User: The target is an MIP18 family-like domain-containing protein from Lactobacillaceae.

Target sequence: MATDEQKEKILTALENVIDPELGIDIVNLGLVYDVDLDEDGLATVNMTLTTMGCPLTDYLSDQINTALKVLPEVDDVDIELVWYPQWTPEMMSRYARISLGIG

Starting minibinder: SRAAVREYEREMRALQREERRDFQVIEAAYFRRLRAGGRGDARAHFRRYAREMEVANRPFDRRFEAIEREFERKLREEQQ

Predicted complex (target, then binder):
């Protein structure tokens, strides 16, 4: 189980994963619901995709792997795509909402 | 009680399925607009999508809250 510090490092690294259509990272878009890191170096990313185009799944996986494997604690990445809870615009950070012109 | 918990869980699951179905309609419209409008309009299509989701979400929020209140009421009644 990841410590709060490890979770924060993972989330900060994921801020480098940018939605190419919106120009905003997946963390500020509210797409990452949870992260974890186990003792074997497996990082798990629990997330949804409702803001991204459907054909970008492989691209997204590559970007997340690249971003997290910069961290010395991370050997492998598991991406768990979920549809619950339903993503809503309220899940975006204030920064993302302002950047995209959403009130 | 176990009966109140089971009813709560059934009602929550049913509402979640309804919510997902309605939001899928909005998502499908968004992806159609992306395909038709090209990538240059992506932010505009996303803003429309976000507005539609906010409008659709309001009645679901109220219904989730109503299920929560009814569950709490039943638990209080069982203590009397």
């Amino acid at each position: 189980m990841a410590t709060d510090e490890q979770k924060e490092k993972i989330l900060t690294a994921l801020e480098n994963v940018i939605d190419p259509e919106l120009g905003i990272d997946i963390v500020n878009l509210g797409l990452v619901y949870d992260v974890d890191l186990d003792e074997d170096g497996l990082a798990t990313v629990n997330m949804t995709l409702t803001t991204m185009g459907c054909p970008l799944t492989d691209y997204l996986s590559d970007q997340i792997n690249t971003a997290l494997k910069v961290l010395p604690e991370v050997d492998d990445v598991d991406i768990e795509l979920v549809w619950y809870p339903q993503w809503t615009p309220e899940m975006m950070s204030r920064y993302a909402r302002i950047s995209l012109g959403i009130g | 009680s176990r009966a109140a918990v089971r009813e709560y869980e059934r009602e929550m699951r049913a509402l979640q399925r309804e919510e997902r179905r309605d939001f899928q309609v909005i998502e499908a419209a968004y992806f159609r607009r992306l395909r038709a409008g090209g990538r240059g309009d992506a932010r505009a299509h996303f803003r429309r999508y976000a507005r539609e989701m906010e409008v659709a979400n309001r009645p679901f929020d109220r219904r989730f809250e109503a299920i929560e209140r009814e569950f709490e009421r039943k638990l209080r009644e069982e203590q009397q």

How does this design sit on the target?

Model: The prediction finds no reliable placement for this helical, 80-residue binder. All structures and binding effects here are computed estimates, which only experiments could confirm. Each round is compared with the baseline, the best design so far.

User: What does the binder substitution A42V, in helix 2, do?

Model: It ranks about the same, so the baseline stays. Valine adds a little hydrophobic bulk, but neither version settles on the target, leaving no contacts to compare.

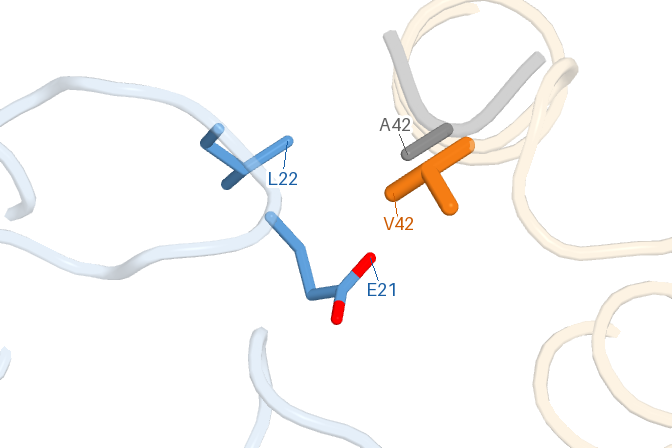
A42V is shown with target E21 and L22, the old side chain in gray, the new in orange and target residues in blue. Dashes in these pictures mark polar contacts in a single prediction; only those that persist from model to model count as bonds in the text.

User: And E19Q, in helix 1?

Model: Predicted affinity increases greatly, and this becomes the baseline. The binder now takes a defined position, with its Q19 against target Q86. Glutamine keeps glutamate's size without the negative charge, so a neutral side chain may be easier to accommodate beside that loop.

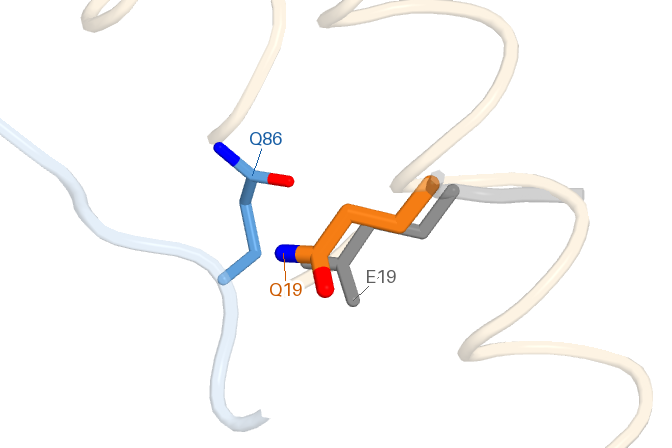
E19Q is shown with target Q86.

User: What about Q16I+E27N+E54I, across both helices?

Model: It ranks far worse, with no dependable placement. In the baseline, binder Q16 hydrogen-bonds to target Y84, binder E27 rests on target T50, and binder E54 touches target P89 and forms a salt bridge with target R97. Isoleucine can supply neither polar interaction, which may explain the drop.

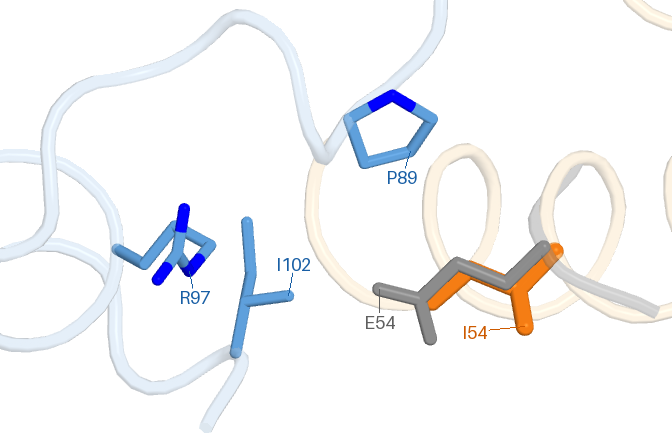
E54I is shown with target P89, R97 and I102.

User: How does F31Y+F46V fare, with one substitution in each helix?

Model: The calculation strongly disfavors it and cannot place the binder reliably. Binder F31 lies against target M52 and G53 in the baseline, while binder F46 nestles among target L22, T51, W87, M92, L100 and I102. Valine is probably too small for that largely hydrophobic pocket, though this round cannot separate the substitutions.

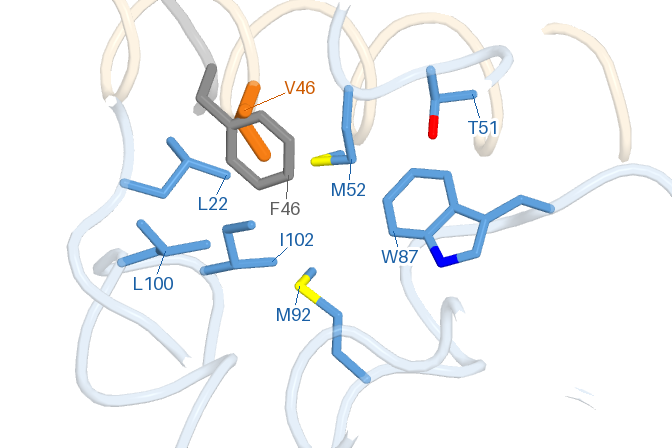
F46V is shown with target residues including L22, W87, L100 and I102.

User: What happens with Q19I+Y30T+A50W?

Model: It scores far below the baseline, and its position becomes uncertain. Before the change, binder Q19 meets target Q86, binder Y30 grazes target T51, and binder A50, in helix 2, fits against target P89 and I102. Tryptophan may overcrowd that spot, but the helix 1 substitutions could also contribute.

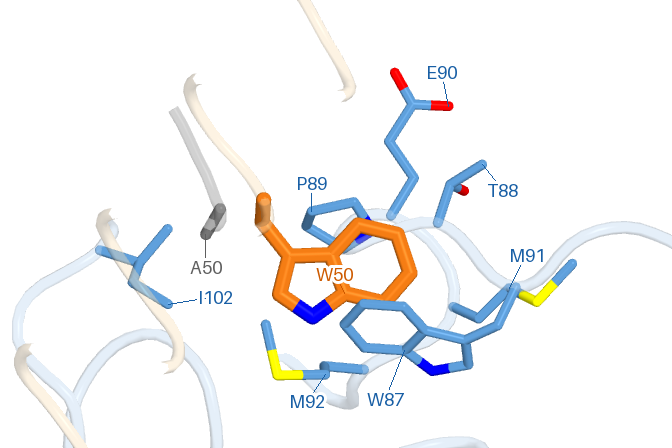
A50W is laid onto the earlier design's pose, with target residues including W87, P89 and I102.

User: And R47Y+A50V+M53Y, all in helix 2?

Model: The modelled interaction gets much weaker, and no clear arrangement remains. Binder R47 ordinarily hydrogen-bonds to the backbone of target L100, while binder A50 and M53 together cover target W87, P89 and I102. Bulkier side chains at 50 and 53 could hold the helix away, and tyrosine may not reproduce arginine's bond.

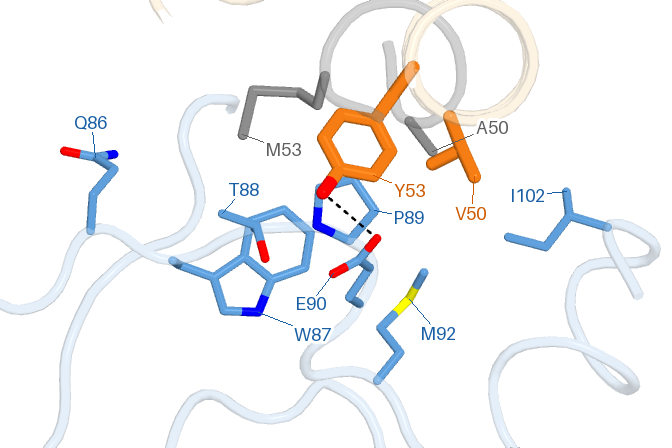
M53Y+A50V is shown with target residues including W87, P89 and I102.

User: What does R43M do alone in helix 2?

Model: Predicted affinity decreases. Binder R43 hydrogen-bonds to the backbones of target L22 and S99 and leans on target L22 and L100. Methionine keeps only the L100 contact, and binder F46 also loses touch with target T51. This suggests that arginine's ability to donate hydrogen bonds matters beyond its length.

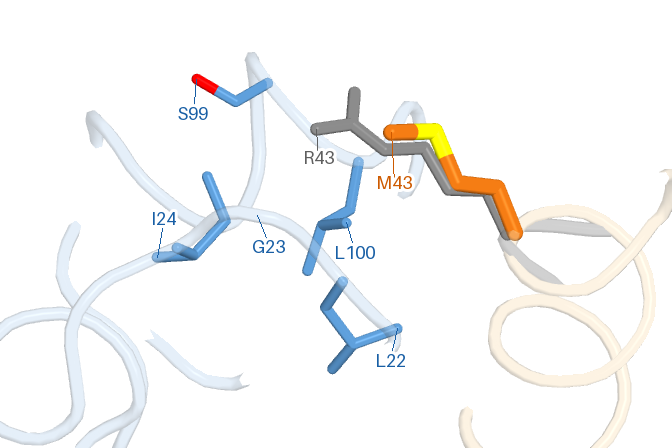
R43M is shown with target residues including L22, S99 and L100.

User: How about R20L+F31L+R47I, spanning both helices?

Model: This ranks worse. Binder L20 still touches target Q86 and binder I47 still touches target L100, but both arginine hydrogen bonds disappear. Binder L31 makes no lasting contact where phenylalanine reaches target M52 and G53. Other contacts shift too, and gains such as a bond from binder R51 to the backbone of target G101 apparently fail to compensate.

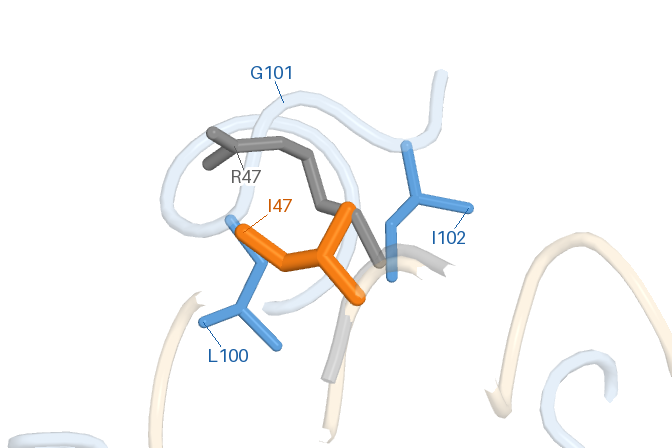
R47I is shown with target L100, G101 and I102.

User: And E27D+E54D?

Model: The modelled interaction gets weaker. Aspartate keeps the charge but is one carbon shorter. Binder D27 now only brushes target T50. Binder D54 stays on target P89, but loses the salt bridge to target R97 and sits near the negative target E90. Reach therefore seems to matter at one or both positions.

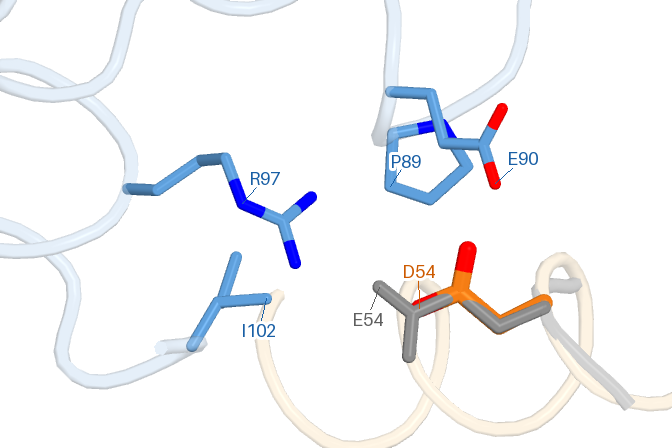
E54D is shown with target P89, E90, R97 and I102.

User: What comes of R43K+F46V+R47K, in helix 2?

Model: Predicted affinity decreases sharply, and the binder has no settled position. Lysine preserves the positive charge but lacks arginine's broad hydrogen-bonding group, which may be needed at the backbones of target L22, S99 and L100. Valine again removes the ring from the hydrophobic pocket, so the lysines cannot be judged separately.

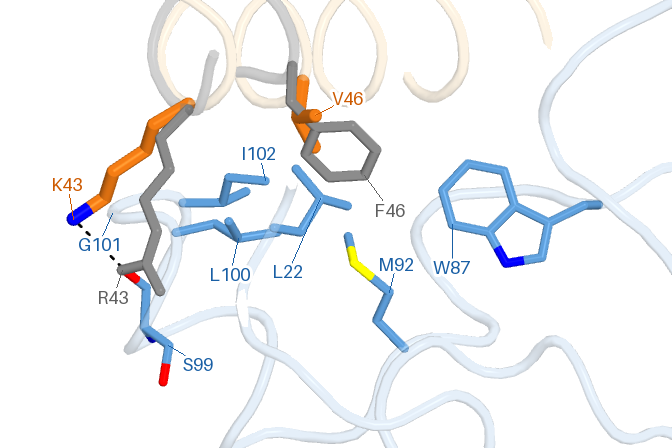
F46V+R43K is shown with target residues including L22, W87, S99 and L100.

User: What about A42V+D61R, in the same helix?

Model: It ranks better, and both substitutions join E19Q in the baseline. Binder D61 sits near target E90, negative against negative, whereas R61 forms a salt bridge with it. Binder V42 only skims target E21. The charge reversal is the likelier cause, although the neutral result for A42V alone comes from a design with no clear placement.

Elsewhere, binder R20 gains contact with target M52, and binder E27 and Y30 with target T51. Binder Q16 loses its hydrogen bond to target Y84, and binder F46 its contact with target T51.

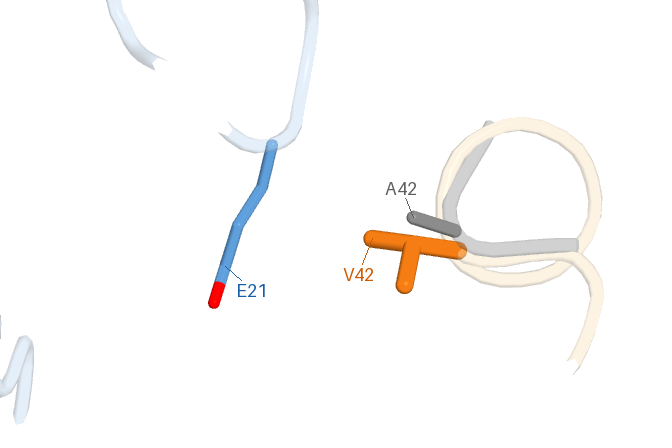
A42V is shown with target E21.

User: How does Q24D+F31Y+M53L fare, across both helices?

Model: The calculation favors it, and all three are carried forward. Binder Y31 gives up contact with target G53 but adds a hydrogen bond to target T51, as its new hydroxyl allows. Binder L53 preserves methionine's packing against target W87 and P89, and binder position 24 loses a faint contact with target M52. Binder Q16 also regains its bond to target Y84, and binder E27 meets target M52.

The tyrosine bond is a plausible contributor, though it is not isolated. Its acceptance here also points to F46V as the problem in F31Y+F46V.

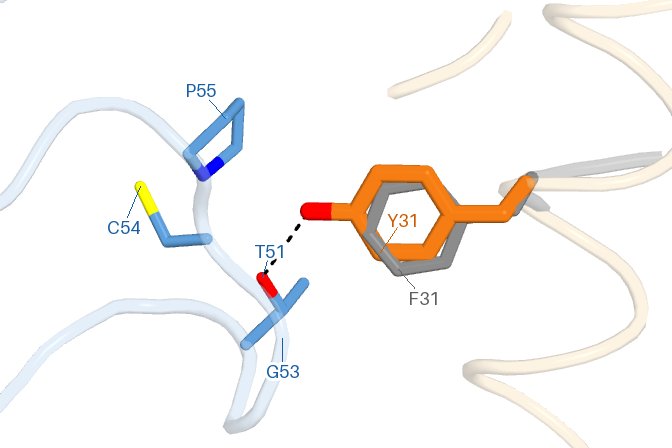
F31Y is shown with target T51, G53, C54 and P55.

User: And Q19T+V42R+R43F?

Model: It scores far below the new baseline and cannot be positioned with confidence. Phenylalanine cannot make binder R43's bonds to the backbones of target L22 and S99, and threonine at binder position 19 may fall short of target Q86. Arginine at binder position 42 might attract target E21, but no such benefit is evident.

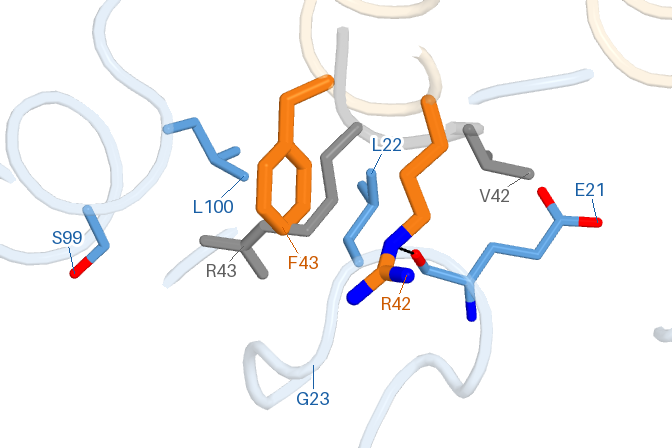
R43F+V42R is shown with target residues including E21, L22 and S99.

User: What does R20F+R47M do?

Model: Predicted affinity decreases. Binder F20 lies against target W83 and Q86, giving up arginine's bond to Q86 and contact with target M52. Binder M47 stays on target L100 and G101 without the backbone bond, and both it and binder F46 lose target I102. Nonpolar contact appears a poor exchange for these hydrogen bonds.

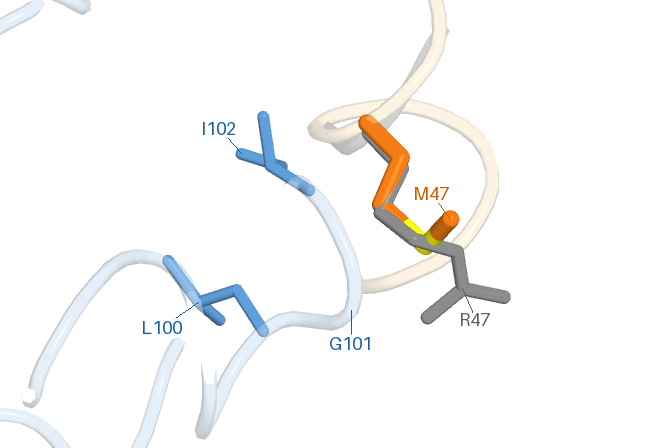
R47M is shown with target L100, G101 and I102.

User: How about R20K+Y49D+L53E?

Model: It ranks far worse. In helix 2, binder D49 loses tyrosine's bond to the backbone of target T50 and its contact with target T51, while binder E53 keeps target P89 but loses target W87. Binder K20 shifts from target M52 and Q86 to target W83 and Y84, and binder Q16 and E27 lose hydrogen bonds too. Putting charged carboxylates where a ring and a leucine pack is probably costly.

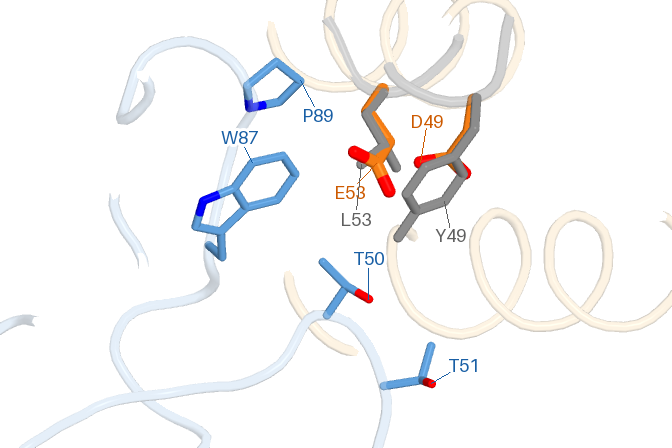
L53E+Y49D is shown with target T50, T51, W87 and P89.

User: And Q19H+R20W+V42R?

Model: The modelled interaction gets much weaker, with no trustworthy placement. Binder Q19 and R20 both engage target Q86 in the baseline, and rigid rings may fit there less well than flexible polar chains. Binder V42 has only a glancing contact with target E21, so the contacts say little about its replacement.

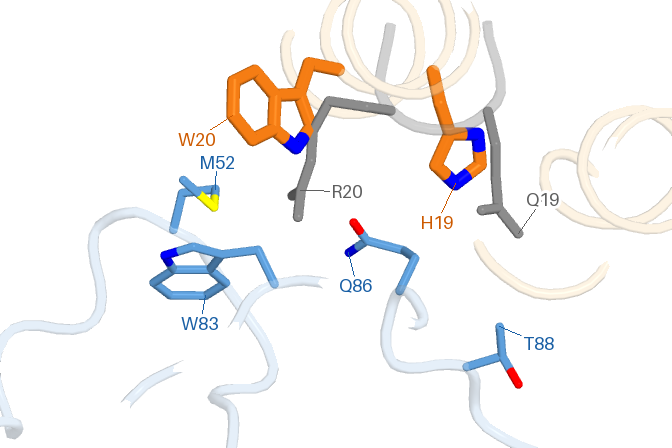
R20W+Q19H is shown with target M52, W83, Q86 and T88.

User: Which design ranks highest overall?

Model: The one carrying E19Q+Q24D+F31Y+A42V+M53L+D61R, which ranks far better than the start and has a confidently predicted interface.

Its sequence: SRAAVREYEREMRALQREQRRDFDVIEAAYYRRLRAGGRGDVRAHFRRYARELEVANRPFRRRFEAIEREFERKLREEQQ

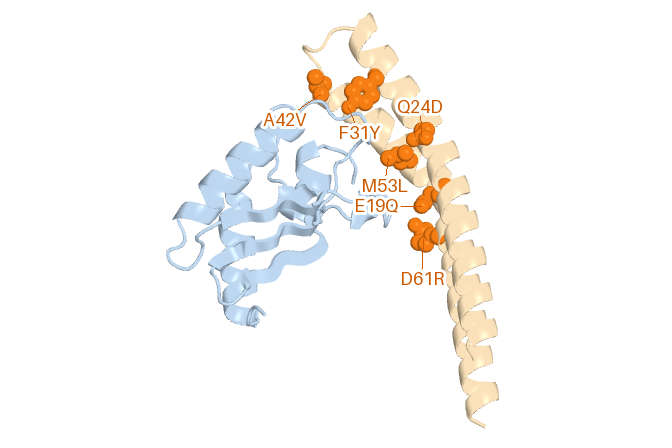
The whole final complex is shown with the target in pale blue, the binder in pale orange and side chains that differ from the start as orange spheres.

User: What does this target want from a binder?

Model: The predictions favor a hydrophobic center on binder helix 2: aromatic F46, small A50 and nonpolar L53, together covering target L22, W87, P89, L100 and I102. Around it, binder R43, R47 and Y49 hydrogen-bond to the target's backbone, and binder R39, E54 and R61 pair with target E21, R97 and E90, respectively.

On helix 1, they favor neutral Q19 and hydrogen-bonding R20 beside target Q86, binder Q16 at target Y84, and binder E27 and Y31 along the target loop from T51 to G53.

They disfavor designs that shrink binder position 46, enlarge 50, put acids at 19, 49 or 53, swap the hydrogen-bonding arginines for nonpolar residues, or bring negative charge near target E90. Only the preferences at 19 and 43 rest on single substitutions; the others are inferred from combinations and modelled contacts.